# Fitting a nanobody to a PqqD family chaperone

The starting design is a 116-residue nanobody (VHH) that sets its CDR1 and CDR2 loops against the helices and an adjoining strand of its target, with CDR3 reaching toward the neighbouring strands. That target is a lasso peptide biosynthesis PqqD family chaperone from Gammaproteobacteria, possibly one domain of it.

Target sequence: MLNINKTIKRTEGIVEVVIDGELVMMSIENGAYYGLDTVASRVWELIEKPQTIKAICEQLLEEFDVTKEQCLEDIFTFLNSMDEQKVIDIVN

Starting nanobody: QVQLVESGGGLVQPRGSLRLSCAASGFIIVLNPMSWYRQAPGKEREMVSTIRQLFGSTNYSDSVKGRFTISRDNAKNTVYLHMNSLKPEDTAVYYCNALGLPAGPWGQGTQVTVSS

Predicted complex (target, then binder):
């Protein structure tokens, strides 16, 4: 169960490529790839080093015109999906 | 293996409505931007609509803006294109695409025909 105090880090072994100005991540283990738009790419950048969900959302609120409620709702959904695909790890 | 299957096309009268579906396997649609494209006979494939991963961001071509709505259902791993006020000019094969890349993945498409 995710909450704002959880720390997110990247899973090892995810390969990144920029194609036509968009980030594509690849998991050889999962046999899958993921295209990230501007906002999702920003989230990936923010977790280059481990980050709390709170810190991620605070930064996104500064950069994008979105309410705090919408930011948290979307971030929890997105990060839960990344965790299910083992693209991120939940620390603490 | 990534697969996309479009469905929901058919023959419809002008000003009618259709809902297209794009069922995905081999990836999770909430983690990928998804797009609808269409290709009419003798024309190049053109973007119709895109739905982004975060913050509910959608884009539409000028030709469909106000008439078409893209949406997704994460529980069903499916993207929809709700088409209203259809015109003969909307006649085309409609394709969905993950990642927005020209190389794919691409499905077989679904034919939409709007009678004159």
């Amino acid at each position: 169960m995710l909450n704002i105090n959880k720390t997110i880090k990247r899973t090892e072994g995810i390969v990144e490529v920029v194609i036509d100005g968009e980030l594509v991540m690849m998991s050889i283990e999962n046999g899958a790839y993921y295209g990230l738009d501007t906002v999702a790419s920003r989230v990936w950048e923010l977790i280059e080093k481990p980050q709390t969900i709170k810190a991620i959302c605070e930064q996104l609120l500064e950069e994008f015109d979105v309410t705090k409620e919408q930011c948290l709702e979307d971030i929890f959904t997105f990060l839960n999906s990344m965790d299910e695909q083992k693209v991120i790890d939940i620390v603490n | 293996q990534v697969q996309l299957v479009e469905s929901g096309g058919g023959l419809v009268q002008p000003r009618g409505s259709l809902r297209l579906s794009c069922a995905a396997s081999g990836f999770i649609i909430v983690l990928n931007p998804m797009s609808w494209y269409r290709q009419a006979p003798g024309k190049e494939r053109e973007m119709v609509s895109t739905i982004r991963q975060l913050f509910g961001s959608t884009n539409y071509s000028d030709s469909v803006k106000g008439r078409f709505t893209i949406s997704r259902d994460n529980a069903k791993n499916t993207v929809y294109l709700h088409m209203n006020s259809l015109k003969p000019e909307d006649t085309a094969v409609y394709y969905c695409n993950a990642l927005g890349l020209p190389a794919g993945p691409w499905g077989q498409g679904t034919q939409v025909t709007v009678s004159s």

Every structure and outcome here is a computational prediction, and none comes from an assay. Numbering is sequential along each chain and follows no antibody scheme.

The binder's L31 lies among target Y34, F78, S81, M82 and Q85, while its Q53 hydrogen-bonds to the target backbone at G35 and D37. Next along CDR2, L54 and F55 rest mainly against the target's helices. Each mutant is made from the running best and compared with it.

## CDR2 and the target's helices

What happens with F55→H / P105→W? The predicted effect is strongly negative, and the mutant cannot be placed reliably. F55 had nestled among target V39, L60, F64, V66, C71 and D74, whereas P105 in CDR3 had no lasting contact. A polar histidine probably suits that largely hydrophobic pocket poorly, though the tryptophan may also matter.

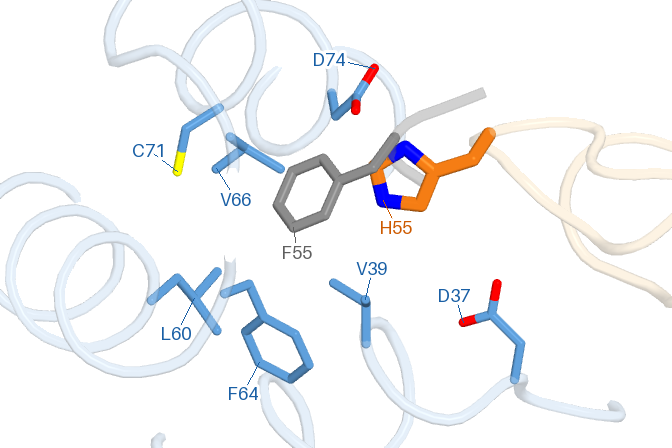
F55→H near target V39, L60, F64 and D74, with the old side chain gray, the new one orange and target residues blue. These views use one predicted model apiece and draw its polar contacts as dashes; the text follows the consensus of the predictions, so the two can differ.

How does F55→K / L99→W fare? It ranks far lower, again without a dependable model of the complex. Lysine would bring a charge into the same pocket, and tryptophan adds bulk where CDR3's L99 met target G35. Either could be responsible.

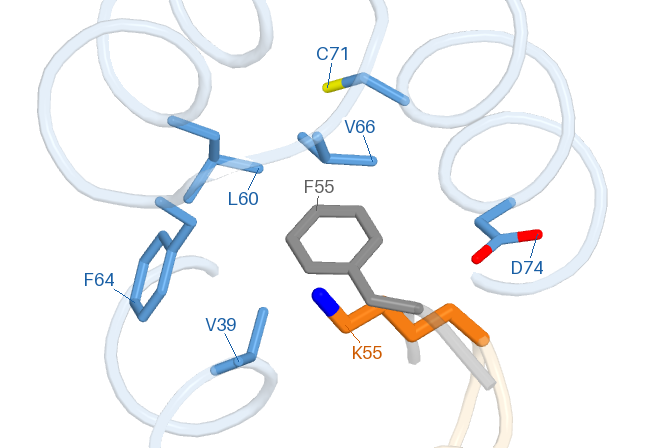
F55→K laid onto the earlier design's pose, near target V39, L60, F64 and D74.

## CDR1 and the edge of the strand

What does V30→I / R52→S do? It is predicted to be advantageous and becomes the running best. V30 only grazed the target helix, while the larger isoleucine settles against T77 and F78. In CDR2, serine gives up most of arginine's contact with target D37. Better hydrophobic filling is a plausible reason, but neither mutation is tested alone.

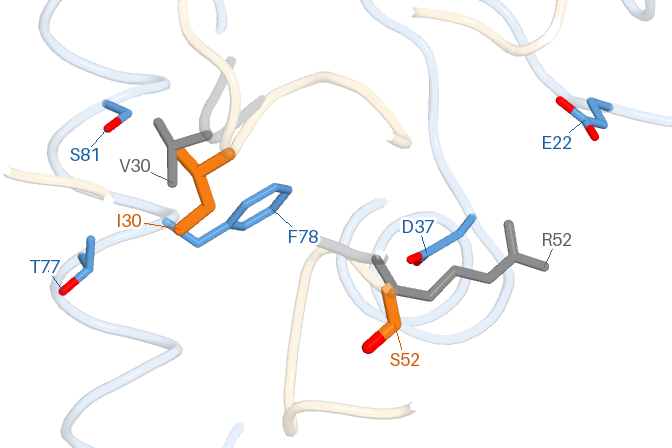
V30→I / R52→S beside target D37, T77, F78 and S81.

Where does I30→F / L99→E lead? This mutant is expected to be a much weaker binder. Phenylalanine meets target T77 and F78 as isoleucine did, so the contacts explain little. Glutamate may be unwelcome where L99 brushed target Y33, Y34, G35 and the acidic E22.

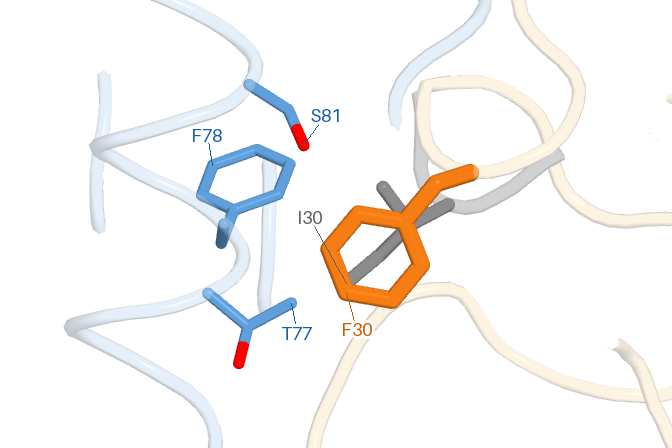
I30→F beside target T77, F78 and S81.

And L31→F / P33→L? The pair is predicted to be very damaging, leaving the binder's position uncertain. L31 had filled its site and formed a backbone-to-backbone hydrogen bond with target G35, which P33 also touched. A larger ring at 31 or the loss of proline's rigidity could unsettle CDR1.

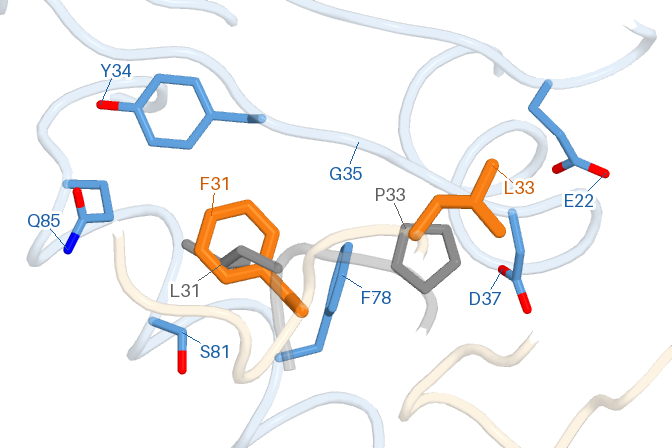
L31→F / P33→L near target Y34, G35, D37, F78 and S81.

What comes of I28→P / A103→L? The mutant ranks higher, and both mutations are carried forward. Proline keeps isoleucine's contact with target Q85, adds S81 and may stiffen CDR1. Neither alanine nor leucine at CDR3 position 103 holds a persistent contact at this stage.

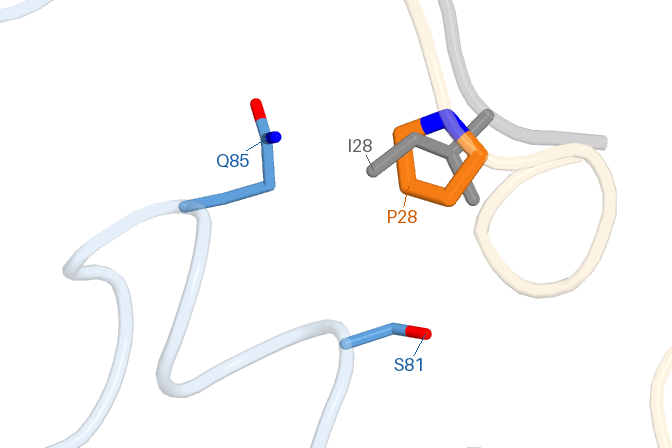
I28→P beside target S81 and Q85.

How about Q53→N / G100→N? The predicted effect is sharply negative, and the contacts do not show why. N53 retains glutamine's hydrogen bonds to target G35 and D37. N100 skims target Y33 to G35, where glycine skimmed E22. The shorter amide at 53 may fit less comfortably, or CDR3 may need glycine's flexibility.

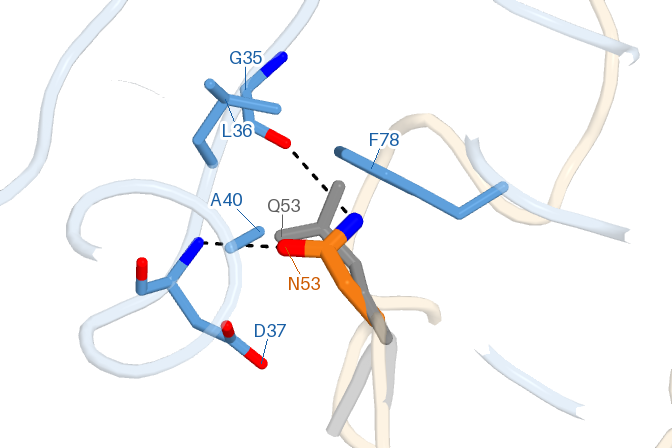
Q53→N beside target G35, L36, D37 and A40.

What follows from L31→N / G100→L? It ranks much lower. Asparagine keeps target Y34 and hydrogen-bonds to S81, but loses F78, M82, Q85 and the backbone bond with G35. L100 gains contact with target Y34. A new polar bond seems a poor exchange for leucine's broad fit, although losing the glycine may cost something too.

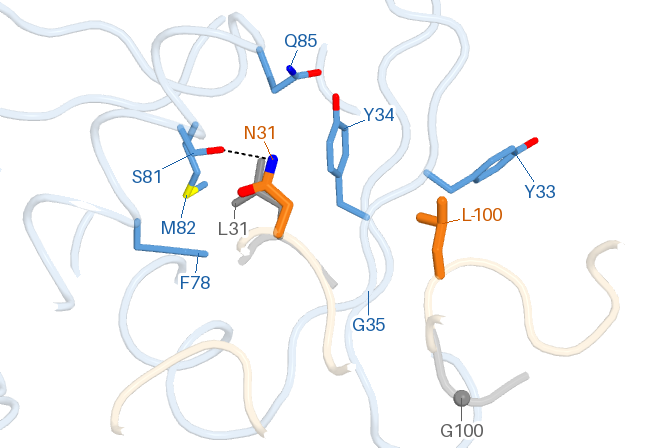
L31→N / G100→L near target Y34, G35, F78, S81 and M82.

What of L31→Y / Q53→R? These mutations are predicted to be very harmful, and no trustworthy binding arrangement emerges. Both enlarge residues that were bonded to the target backbone around G35, so crowding is a reasonable guess.

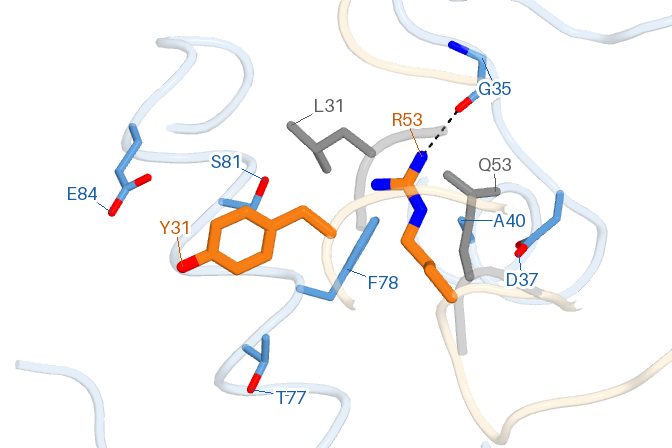
L31→Y / Q53→R near target G35, D37, F78 and S81.

## CDR3 and the target's strands

What is the effect of L101→R / G104→L? The mutant is expected to be a stronger binder and takes over as the running best. L101 lay against target I19 and E22. Arginine keeps I19 and forms a salt bridge with D20, a sensible match for this acidic patch. Position 104 stays clear of the target, so any contribution from it is probably indirect.

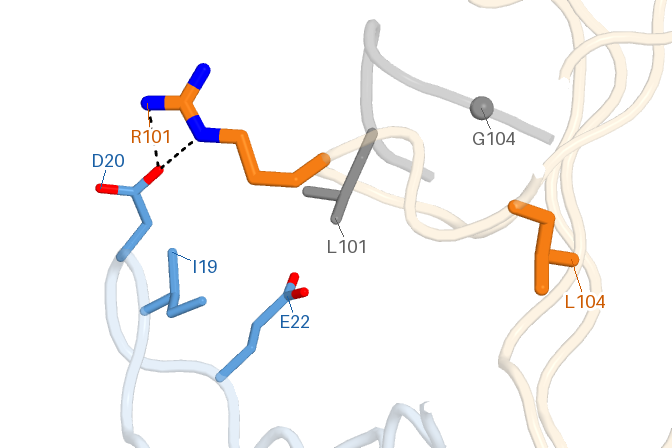
L101→R / G104→L with target I19, D20 and E22.

## Around the target's G35 and D37

How does I30→D / S52→G turn out? It is predicted to be severely damaging. Aspartate trades isoleucine's packing against target T77 and F78 for a hydrogen bond to S81, and the binder's L31 loses its backbone bond with G35. Glycine, like serine, hardly reaches target D37. The pattern suggests that CDR1 has lost some of its support.

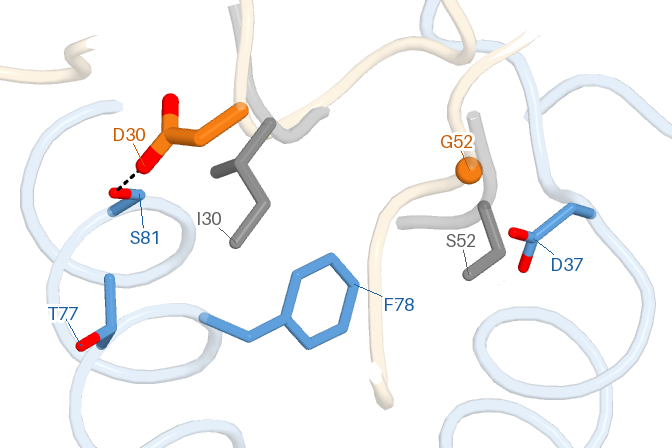
I30→D / S52→G near target D37, T77, F78 and S81.

Where does P28→L / L31→M land? It ranks lower. L28 touches target S81 and Q85, as proline did. Methionine preserves much of leucine's packing but loses target F78 and the bond with G35. Shape and loop rigidity may therefore matter as well as hydrophobicity.

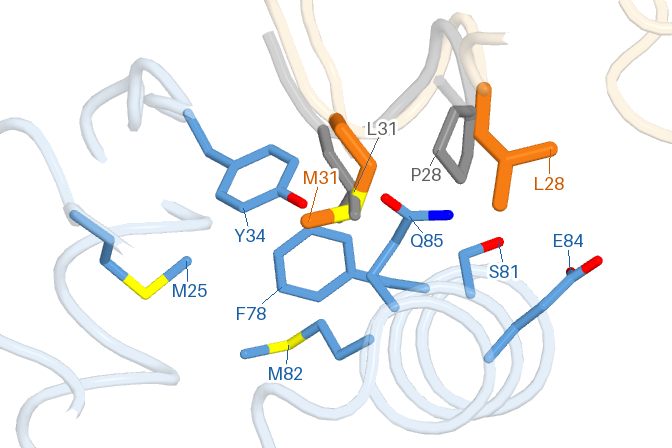
P28→L / L31→M beside target Y34, F78, S81, M82 and Q85.

What about Q53→H / L54→K? The predicted effect is heavily negative, with no reliable docking. L54 had sat among target V39, A40, D74, I75 and F78, mostly nonpolar surroundings for a lysine. Histidine may also fail to reproduce glutamine's bonds to the target backbone.

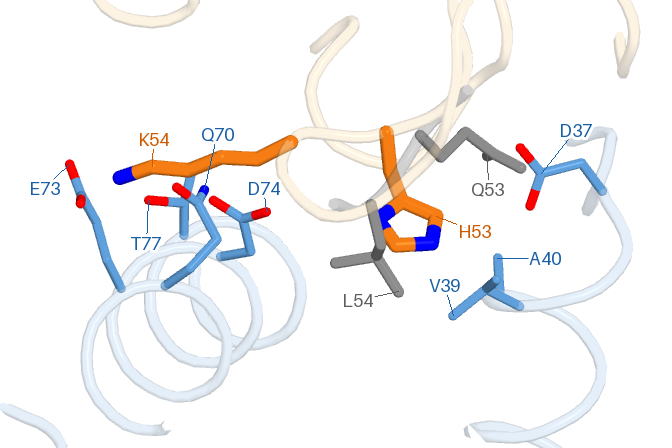
Q53→H / L54→K laid onto the earlier design's pose, near target D37, V39, A40 and D74.

How does I30→W / P33→Y compare? It ranks far lower. Tryptophan gains hydrogen bonds to target S81 and the T77 backbone but loses F78. The new tyrosine keeps proline's contact with target D37 and bonds through its backbone to G35, while the binder's L31 loses that bond. The bulkier pair appears to shift how CDR1 sits.

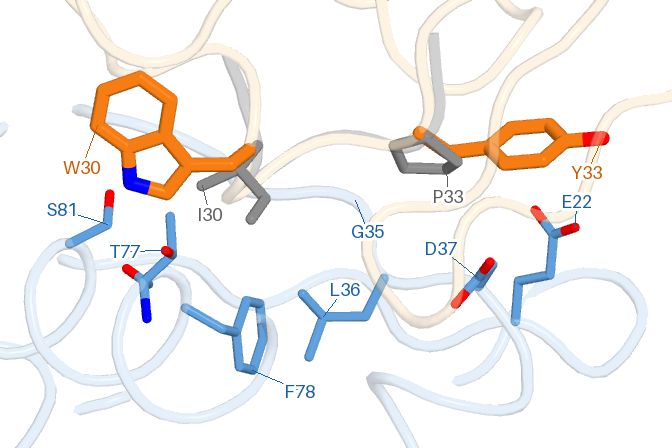
I30→W / P33→Y near target G35, D37, T77, F78 and S81.

What does N32→Y / R101→P bring? It is predicted to be helpful, making it the new running best. In CDR1, N32 touched target Y34 and bonded to the G35 backbone. Tyrosine bonds instead to the backbone of target Y33 and lies against both Y33 and Y34, plausibly a good aromatic fit. P101 gives up the salt bridge but rests on target I19, D20 and E22, so that charge pair is dispensable in this combination.

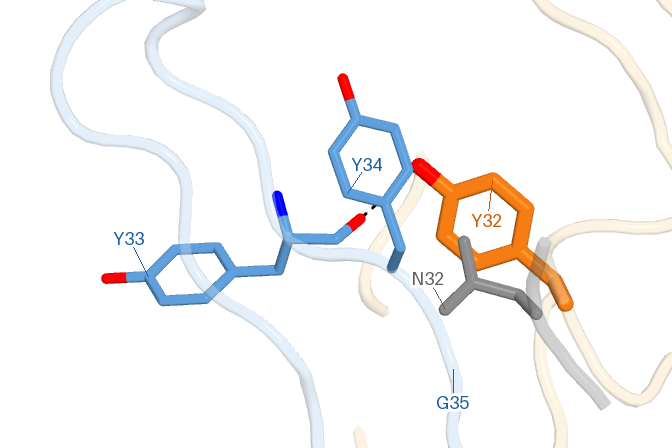
N32→Y beside target Y33, Y34 and G35.

And S52→F / L103→F? A much weaker binder is expected. F52 presses against target D37, which serine scarcely met. L103 had come to rest on target Y33, and F103 replaces that packing with a hydrogen bond from its backbone. The binder also loses P101's contact with I19 and L31's bond with G35, suggesting that the rings displace their neighbours.

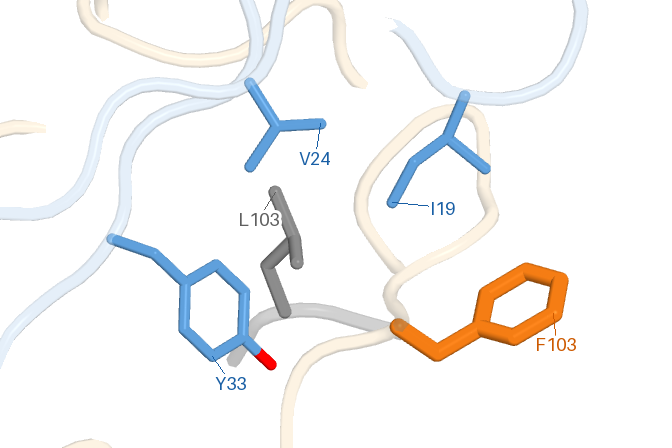
L103→F near target I19, V24 and Y33.

## The hydrophobic sites along the helices

What happens with L54→H / F55→A? The mutant ranks much lower, and its placement is uncertain. Histidine makes the residue facing target V39, A40 and F78 more polar, while alanine removes the ring beside L60 and F64. Together they probably strip CDR2 of its hydrophobic grip.

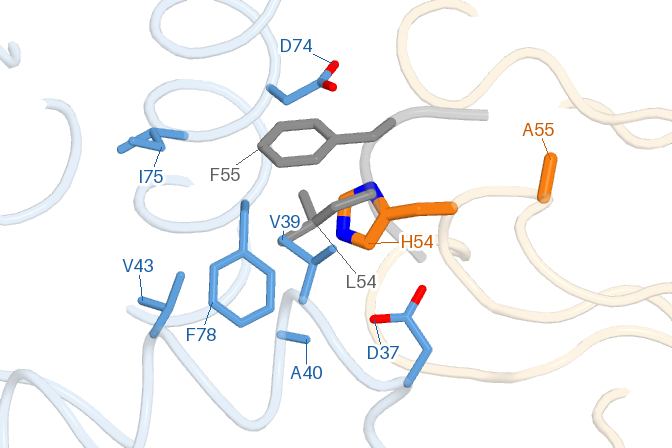
L54→H / F55→A near target V39, A40, V43, D74 and F78.

How does L31→P / S52→N do? It is predicted to be highly damaging, and the complex cannot be modelled with confidence. Proline lacks both leucine's reach toward target F78 and M82 and a backbone NH, so it may distort CDR1. The part played by asparagine near target D37 is unknown.

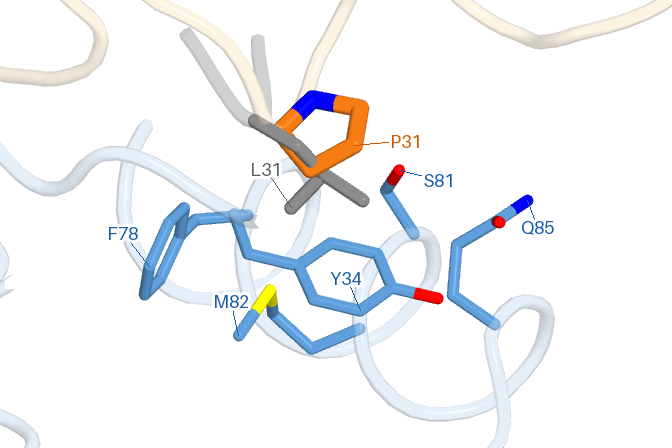
L31→P near target Y34, F78, S81, M82 and Q85.

What results from L31→S / S52→E? The predicted effect is strongly negative. Serine hydrogen-bonds to target S81 and Q85 but gives up leucine's packing and the bond with G35. Glutamate puts a negative charge beside target D37. An underfilled site and charge repulsion could both contribute.

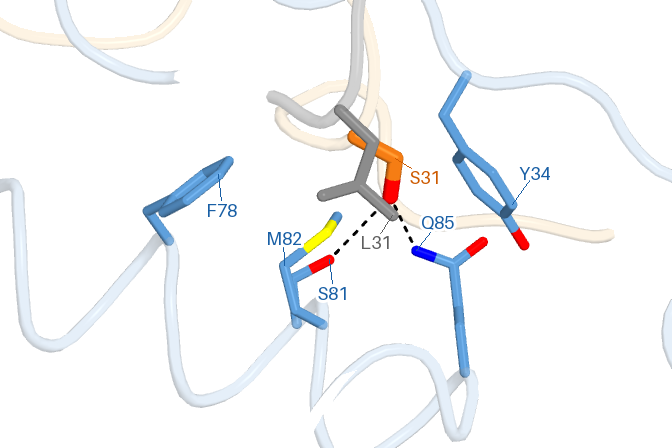
L31→S beside target Y34, F78, S81, M82 and Q85.

## What this target wants

The best design overall carries I28→P / V30→I / N32→Y / R52→S / L101→P / A103→L / G104→L. It ranks far higher than the start, and its interface is modelled with confidence.

Final nanobody: QVQLVESGGGLVQPRGSLRLSCAASGFPIILYPMSWYRQAPGKEREMVSTISQLFGSTNYSDSVKGRFTISRDNAKNTVYLHMNSLKPEDTAVYYCNALGPPLLPWGQGTQVTVSS

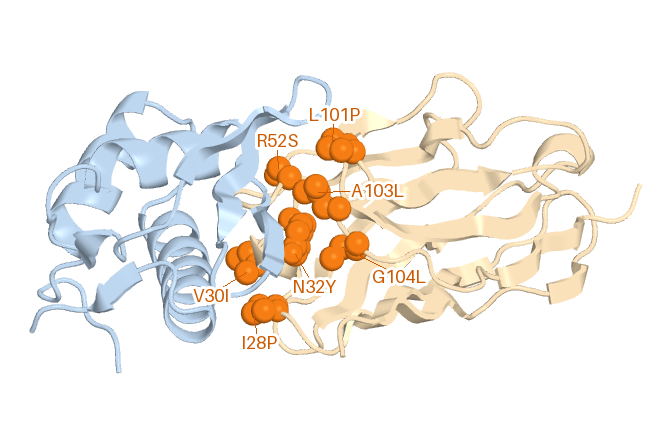
The whole final complex, with the target pale blue, the binder pale orange and side chains that differ from the start as orange spheres.

The predictions favor keeping the binder's L31, Q53, L54 and F55 as the core. That means leucine between target Y34, F78 and M82, glutamine bonded to the backbone at G35 and D37, and a leucine and an aromatic ring in the hydrophobic sites around V39. Every mutant that alters one of these ranks lower, though mutations always come in pairs, so individual roles remain inferences.

Around that core, they favor proline at binder positions 28 and 33, isoleucine at 30, serine at 52 and tyrosine at 32, facing the target's Y33 and Y34. In CDR3, they favor keeping G100, with P101 against target I19 and L103 against target Y33.

They argue against polar or charged residues in the hydrophobic sites, large rings at binder positions 30 and 31, and an acid beside target D37. They also discourage trading close packing, or L31's backbone bond with target G35, for new hydrogen bonds.